# Side-chain changes in a minibinder against PilZ

The target was the pilus assembly protein PilZ from Gammaproteobacteria.

Target sequence: MNNLYSRTWDEKRDFIRMRVDTEITLAVDNSDIKVNGYCRDLSGAGMLIEVEEELTAGATCRTSLPSSNDAFPALDATVKVLRCTQVDENTFQVGAEIVEIAS

Starting binder: SFKEASDEVLKFLDKVIKDLGSPIIKTYRHMFIIAVGNPKEYREYFYYFFDDLLNELKGTKYEKELKRLKKKFLKALNQ

A model of the two together, with the target as the first chain:
Amino acid sequence: MNNLYSRTWDEKRDFIRMRVDTEITLAVDNSDIKVNGYCRDLSGAGMLIEVEEELTAGATCRTSLPSSNDAFPALDATVKVLRCTQVDENTFQVGAEIVEIAS
Amino acid sequence: SFKEASDEVLKFLDKVIKDLGSPIIKTYRHMFIIAVGNPKEYREYFYYFFDDLLNELKGTKYEKELKRLKKKFLKALNQ
Repeated sequence: MNNLYSRTWDEKRDFIRMRVDTEITLAVDNSDIKVNGYCRDLSGAGMLIEVEEELTAGATCRTSLPSSNDAFPALDATVKVLRCTQVDENTFQVGAEIVEIAS
Repeated sequence: SFKEASDEVLKFLDKVIKDLGSPIIKTYRHMFIIAVGNPKEYREYFYYFFDDLLNELKGTKYEKELKRLKKKFLKALNQ
């Protein structure tokens, strides 16, 4: 169950994933839905996220990923939910593609 | 020093982002900032970081400077 969608993906390119374990909030586009969660892994093209409620595959969300350094702003990203899998009673793992980054 | 080497990498990434606007490079910059904040934990990550970044910038005018920055940074990391 690992269908990462990426228009830049091919068999020659694989992005290293970095465990970051950073608290985040996701604002679901075109709704009033905001969810709290954690970004577990960050890569050049995506995020592995844990949230408290199910998100729909195909949904886009805005999120802000802080750094460990107050001198640098958070990474403000728009992500697309590629898959959402329930892993515990109130915990969902979300594989998300980064589709846009604001500077 | 490690801080000097880190700052040089960040300044380089800022230049690349300004010139190219690449979302992938923006993400790498953020990952680097996290990693230099805890270099003991992220020690192995730095090697993969430079390899991935070199692949992104292969054949561009930035490749040569990035190779030099990699050498300087990894030397400082291993002091």

All structures and binding effects described here were computed, and none was measured in an experiment.

## Round 1: I33→V/Y45→P/D52→L

The binder changes I33→V/Y45→P/D52→L were predicted to destabilize the complex severely. In helix 3, D52 had hydrogen-bonded to the backbone of target I16. Leucine lay against target F15 and I16 but could not replace that bond, and proline at 45 gave up contact with I16 and may have strained the helix. In helix 2, V33 still touched target F72 and added a backbone hydrogen bond to target S68. The starting design remained the running best.

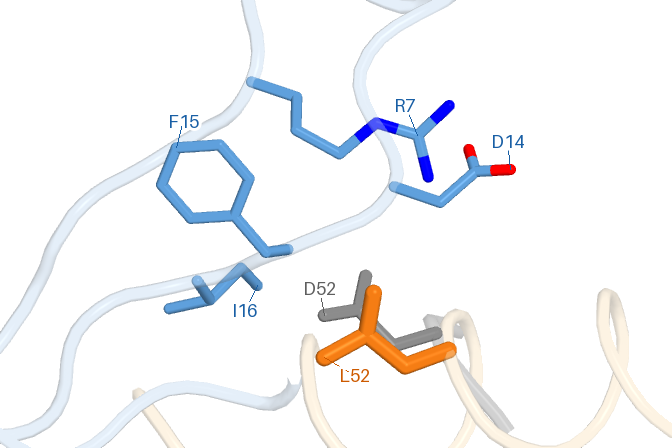
D52→L beside target R7, D14, F15 and I16, with the old side chain in gray, the new one in orange and target residues in blue. Here and below, any dashes link polar atoms that lie close in one sampled model; only those that persist from model to model count as bonds in the text.

## Round 2: P23→V/Y45→D

Predicted affinity increased with P23→V/Y45→D. P23, in helix 2, had only grazed target I101, whereas valine settled against both I98 and I101, a natural hydrophobic pairing. Aspartate at 45 kept contact with target M18 while letting go of I16, and binder Y28 came against target G44. The valine's extra packing was a plausible cause, although neither change was tested alone. Both were carried forward.

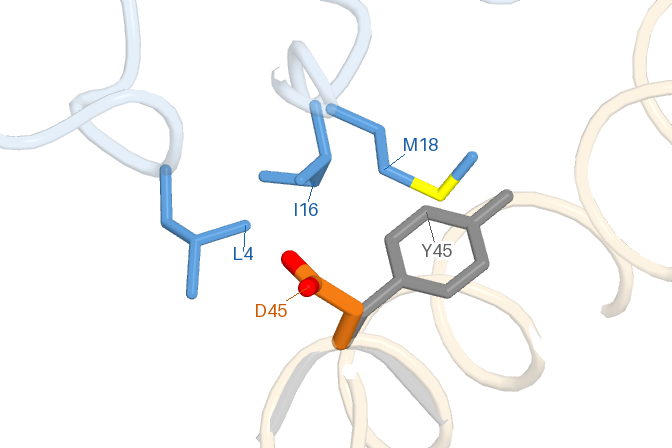
Y45→D with target L4, I16 and M18.

## Round 3: T27→V/Y28→F/Y42→K

T27→V/Y28→F/Y42→K left predicted affinity essentially unchanged. Valine, nearly the same shape as threonine, kept helix 2 against target L42 and G44 and also reached I98. F28 lost target G44, while K42 in helix 3 lost target M18 but still bonded to the backbone of R19. Small gains and losses may have cancelled, and the changes were not kept.

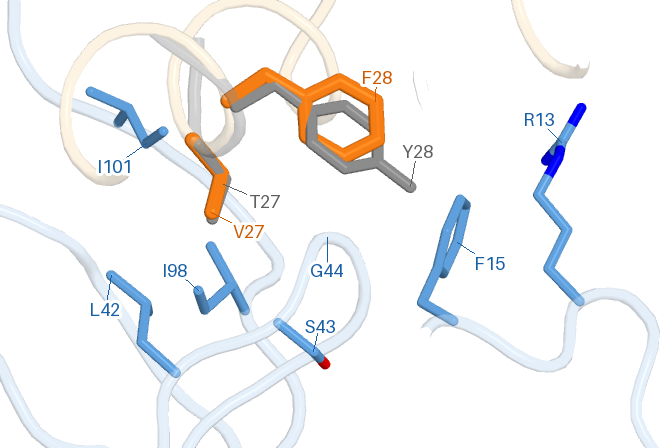
T27→V/Y28→F among target F15, L42, G44 and I98.

## Round 4: T27→Y/M31→W/E56→Q

The combination T27→Y/M31→W/E56→Q was expected to hurt badly. T27 and M31, a turn apart on helix 2, had together covered target L42, S43 and G44. With two large rings there the binder shifted, suggesting too little room, even though Y27 found a hydrogen bond to the backbone of target I16. W31 lost target L42 and S43, and in helix 3 the neutral Q56 gave up a salt bridge to target R13. The running best stood.

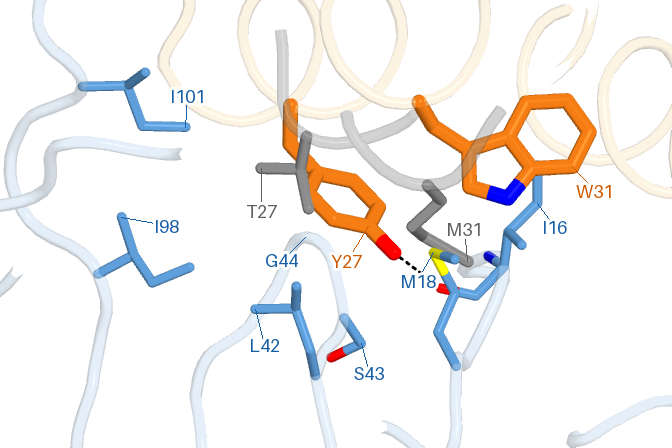
T27→Y/M31→W with target I16, M18, L42, S43 and G44.

## Round 5: I24→Q/T27→Q/I34→L

With I24→Q/T27→Q/I34→L, all in helix 2, predicted affinity decreased. Q24 lost target G44, Q27 left target L42 and bonded to the backbone of S43, and L34 exchanged target V20 for S68. Binder H30 also lost its hydrogen bond to the backbone of target L65. The longer, polar glutamines may have seated the helix less snugly, and the variant was set aside.

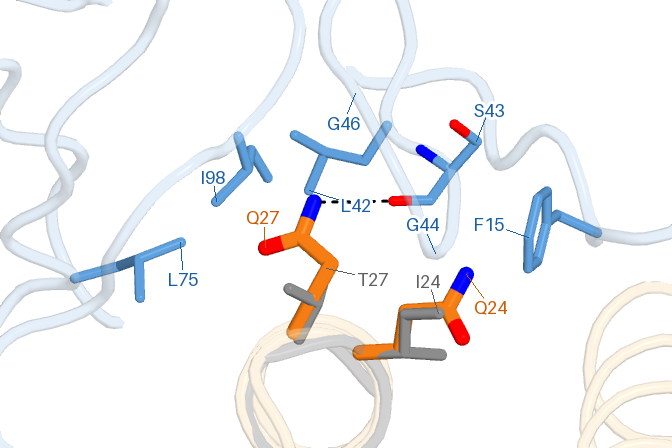
I24→Q/T27→Q near target F15, L42, S43, G44 and I98.

## Round 6: T27→D/Y28→E/Y48→S

T27→D/Y28→E/Y48→S was predicted to destabilize the complex greatly and was dropped. The variant could not be placed reliably on PilZ, so its contacts were unknown. Previously, T27 and Y28 had rested on target F15, L42 and G44, and Y48 in helix 3 on target L4 and I16. Burying two carboxylates against a largely nonpolar surface would probably be costly, and serine would offer little of tyrosine's packing area.

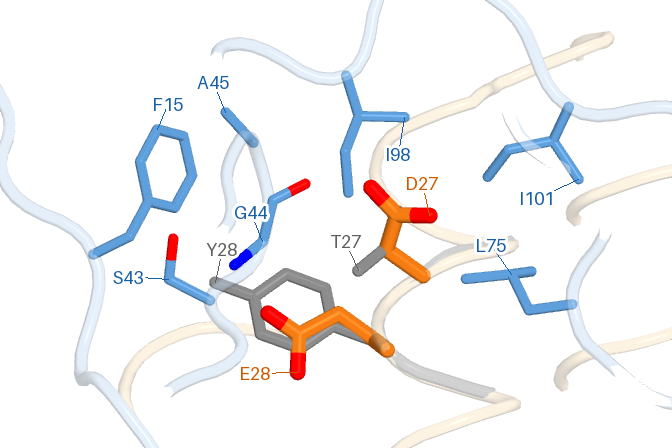
T27→D/Y28→E superimposed on the earlier design's pose, with target F15, S43, G44 and I98.

## Round 7: K26→P/D45→K/D52→K

Predicted affinity decreased after K26→P/D45→K/D52→K. Proline at 26 removed a hydrogen bond to the backbone of target I101 and may have distorted helix 2. K45 and K52 found the backbones of target R17 and D14, respectively, but D52's bond to target I16 disappeared. A lysine side chain donates hydrogen bonds where aspartate accepts them, so it was an unlikely substitute in that role. None of these changes was retained.

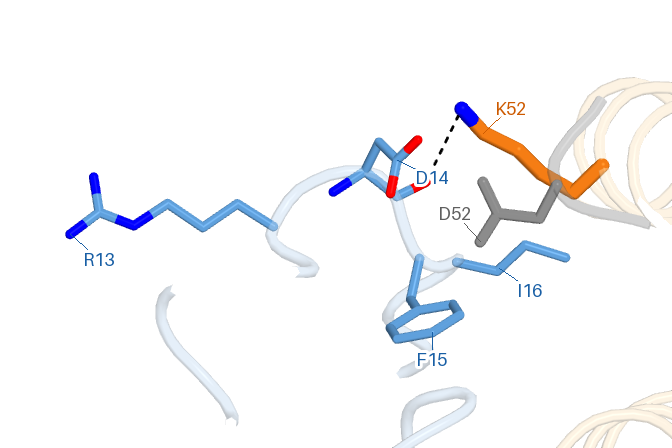
D52→K alongside target R13, D14, F15 and I16.

## Round 8: I24→F/Y42→W/D52→N

I24→F/Y42→W/D52→N was expected to hurt. F24 touched the same target residues as isoleucine, F15 and G44. W42 lay against target M18 and R19 but lacked tyrosine's bond to the R19 backbone. N52, despite matching aspartate in size, lost the bond to target I16 and only skimmed that loop, hinting that the carboxylate itself mattered. The round 2 design stayed the running best.

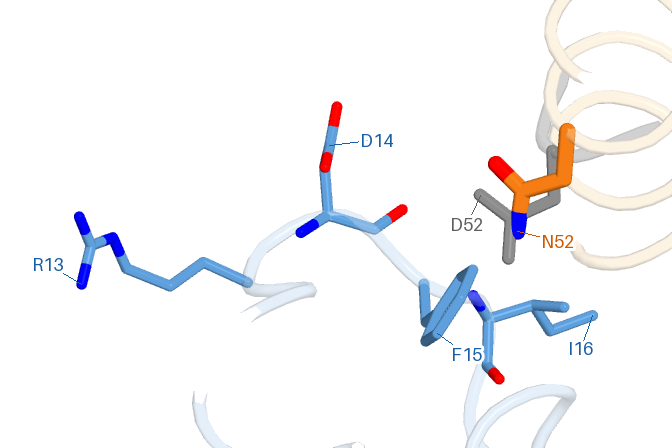
D52→N next to the target segment from R13 to I16.

## Round 9: I24→V/Y28→M/N38→R

I24→V/Y28→M/N38→R was predicted to stabilize the complex. N38, in a binder loop, had made no lasting contact, but the longer arginine lay along target M18 and hydrogen-bonded to the backbone of R19. V24 preserved the contacts with target F15 and G44, whereas M28 largely withdrew from them.

Elsewhere, binder T27 gained target I98 and binder D45 gained target I16, while binder K26 lost its bond to target I101 and binder Y42 left target M18. Arginine's reach and a reseating of helix 2 could each have contributed. All three changes entered the running best.

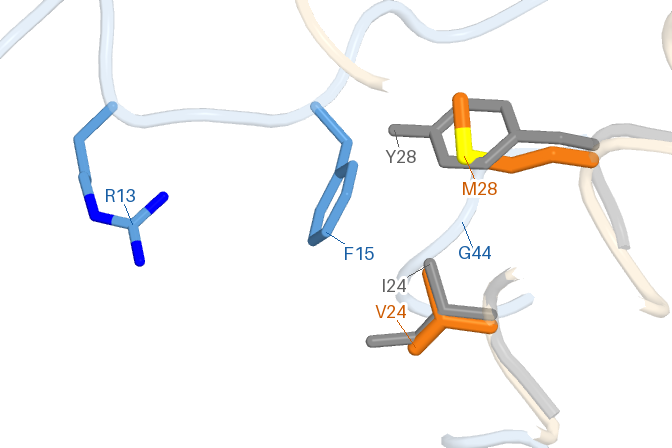
I24→V/Y28→M with target R13, F15 and G44.

## Round 10: D7→E/R68→K

No appreciable effect on binding was predicted for D7→E/R68→K. These positions, in helices 1 and 4, kept their charges and had no persistent contact with PilZ before or after. Binder H30 lost a hydrogen bond that it made to the backbone of target P66 in the running best, apparently at little cost. Neither change was adopted.

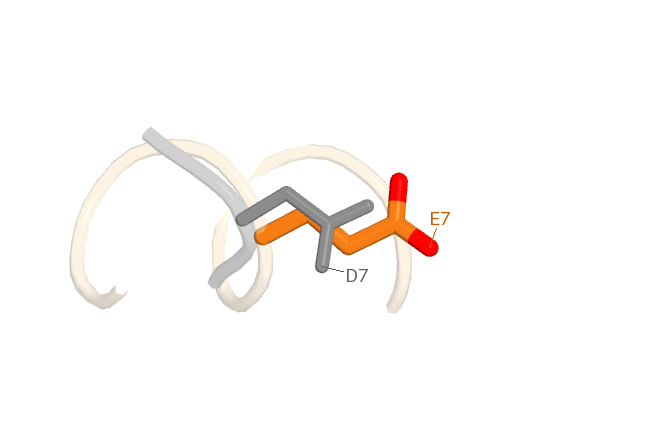
D7→E, with no target residue near enough to draw.

## Round 11: R29→K/P39→Y

Predicted affinity held roughly steady with R29→K/P39→Y. R29 in helix 2 had only brushed target F72, and neither K29 nor the loop residue Y39 engaged PilZ. Binder R38 released target M18 and the R19 backbone while binder Y42 took up both, suggesting that either could serve this patch. The running best was unchanged.

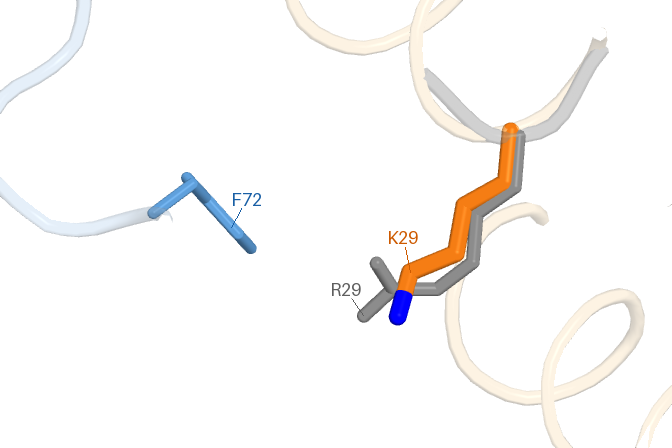
R29→K near target F72.

## Round 12: I34→T/D52→V/E56→M

A large decrease in predicted affinity followed I34→T/D52→V/E56→M. The smaller, more polar T34 kept target M18 but lost S67, and a turn away binder H30 lost its bonds to the backbones of target L65 and P66. Valine at 52 had no polar group to bond with target I16, and M56 scarcely reached target F15. Both interface helices thus lost hydrogen bonds, a likely source of the penalty, and the variant was discarded.

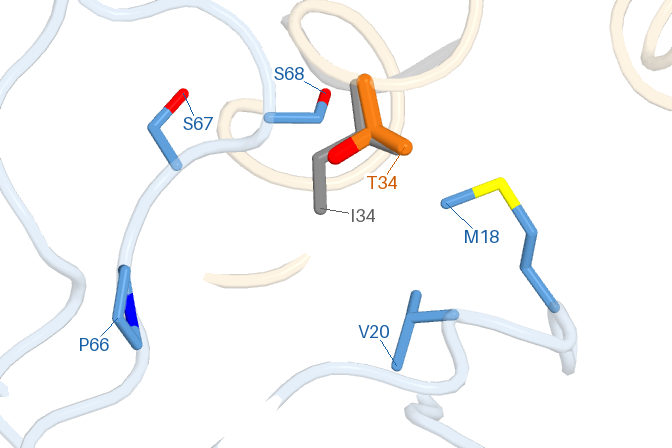
I34→T among target M18, V20, P66, S67 and S68.

## Round 13: Y48→W/E56→R

The helix 3 pair Y48→W/E56→R was expected to hurt considerably. The new side chains' own contacts did not explain this, since W48 added target M18 and R56 added a bond to the backbone of target D14. Between them, however, the unchanged D52 lost its bond to target I16. The bulkier neighbours may have displaced it, or R56 may have been repelled by target R13. The pair was not carried forward.

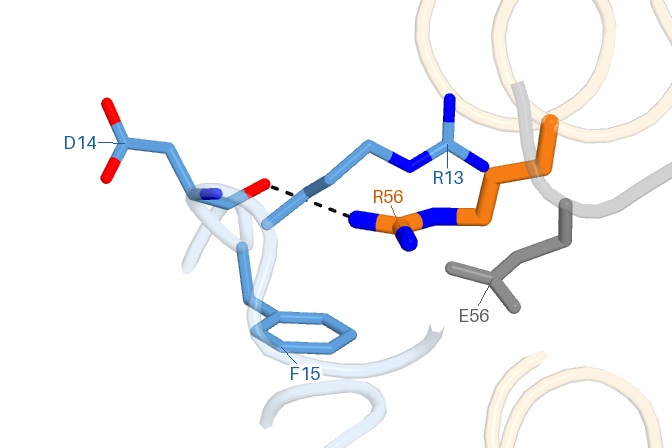
E56→R with target R13, D14 and F15.

## Round 14: M28→L/H30→L/D52→N

M28→L/H30→L/D52→N was predicted to destabilize the complex strongly. H30 had nestled among target L65, S67, A74 and L75 while bonding to the backbones of L65 and P66. Leucine, without the ring's polar nitrogens, touched only target L42 and L75, and the binder moved on the surface. N52 again failed to bond to target I16, while position 28 had little contact to lose. The histidine and aspartate were the likelier losses to matter, and the running best stood.

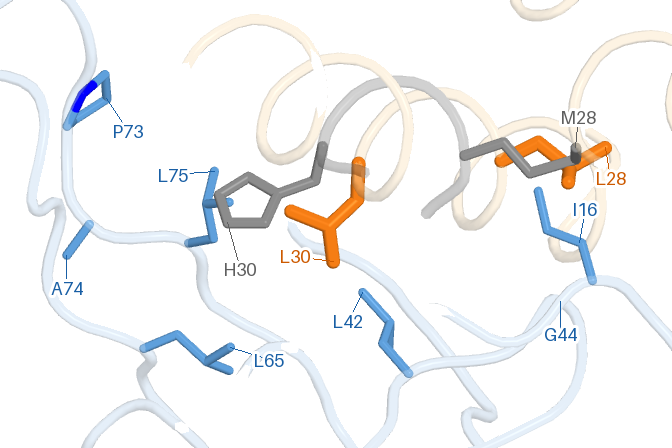
M28→L/H30→L with target L42, G44, L65, A74 and L75.

## Round 15: S6→A/D7→E

S6→A/D7→E was expected neither to help nor to hurt. Both positions lay in helix 1, with no regular contact with PilZ in either design. Binder D45 slipped off target I16 without evident consequence, and the changes were left out.

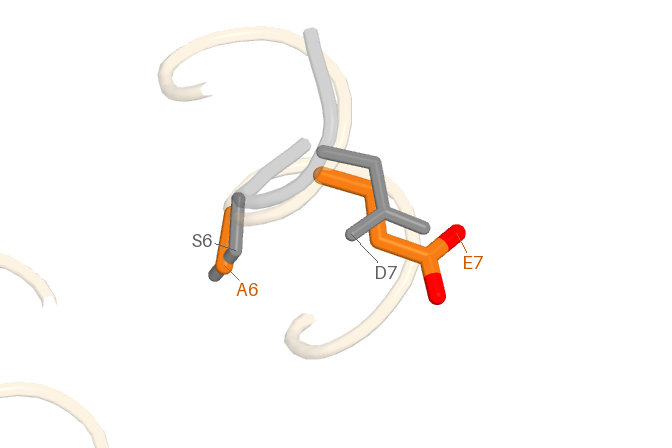
S6→A/D7→E, with no target residue within drawing range.

## Round 16: D45→L/D52→L

Predicted affinity decreased sharply with D45→L/D52→L. L45 spread across target Y5, I16 and M18, but L52 forfeited the bond to the I16 backbone, and binder R38 lost its hold on target M18 and R19. Added hydrophobic contact apparently could not pay for the missing polar interactions, and neither leucine was kept.

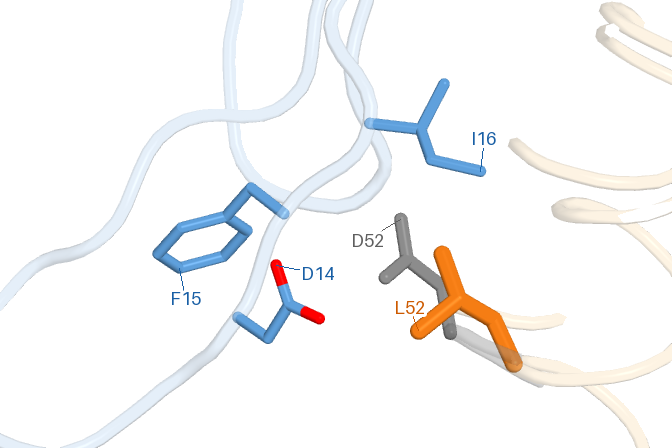
D52→L beside target D14, F15 and I16.

## The final design: P23→V/I24→V/Y28→M/N38→R/Y45→D

The best design overall came from round 9 and included the round 2 changes. Its predicted affinity was far higher than that of the starting binder, and its interface was modelled with confidence.

Final binder: SFKEASDEVLKFLDKVIKDLGSVVIKTMRHMFIIAVGRPKEYREDFYYFFDDLLNELKGTKYEKELKRLKKKFLKALNQ

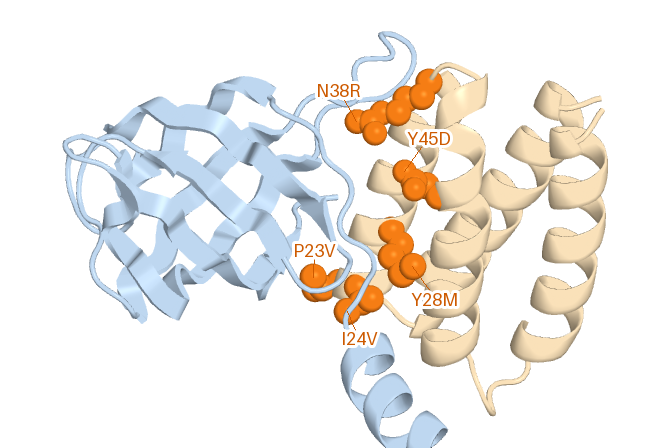
The whole final complex, with PilZ in pale blue, the binder in pale orange and side chains that differ from the start as orange spheres.

## What PilZ wants from a binder

On binder helix 2, the predictions favored compact side chains: valine at 23 against target I98 and I101, valine at 24 against target F15 and G44, and threonine at 27 against target L42, G44 and I98, where valine also seemed tolerated. They favored histidine at 30, which combined packing with backbone hydrogen bonding; variants that lost its bond to target L65 all fared worse. Hydrophobic M31 and I34 covered target M18, while binder L10 and I33 covered target F72.

On helix 3, the most consistent preference was for aspartate at 52, bonded to the backbone of target I16. Every variant replacing it had lower predicted affinity, although it was never changed alone. The favored neighbours were D45 and Y48 against target I16, and E56 against target F15. Target M18 and the R19 backbone suited a side chain able both to pack and to hydrogen-bond, either binder R38 or Y42.

With the caveat that changes always came in groups, the predictions argued against bulky rings at binder positions 27 and 31, acids at 27 and 28, proline at 26 or 45, and replacing H30, Y48, D52 or E56. Conservative changes away from the interface offered nothing, and extra packing was a poor trade for the hydrogen bonds to the backbones of target I16 and L65.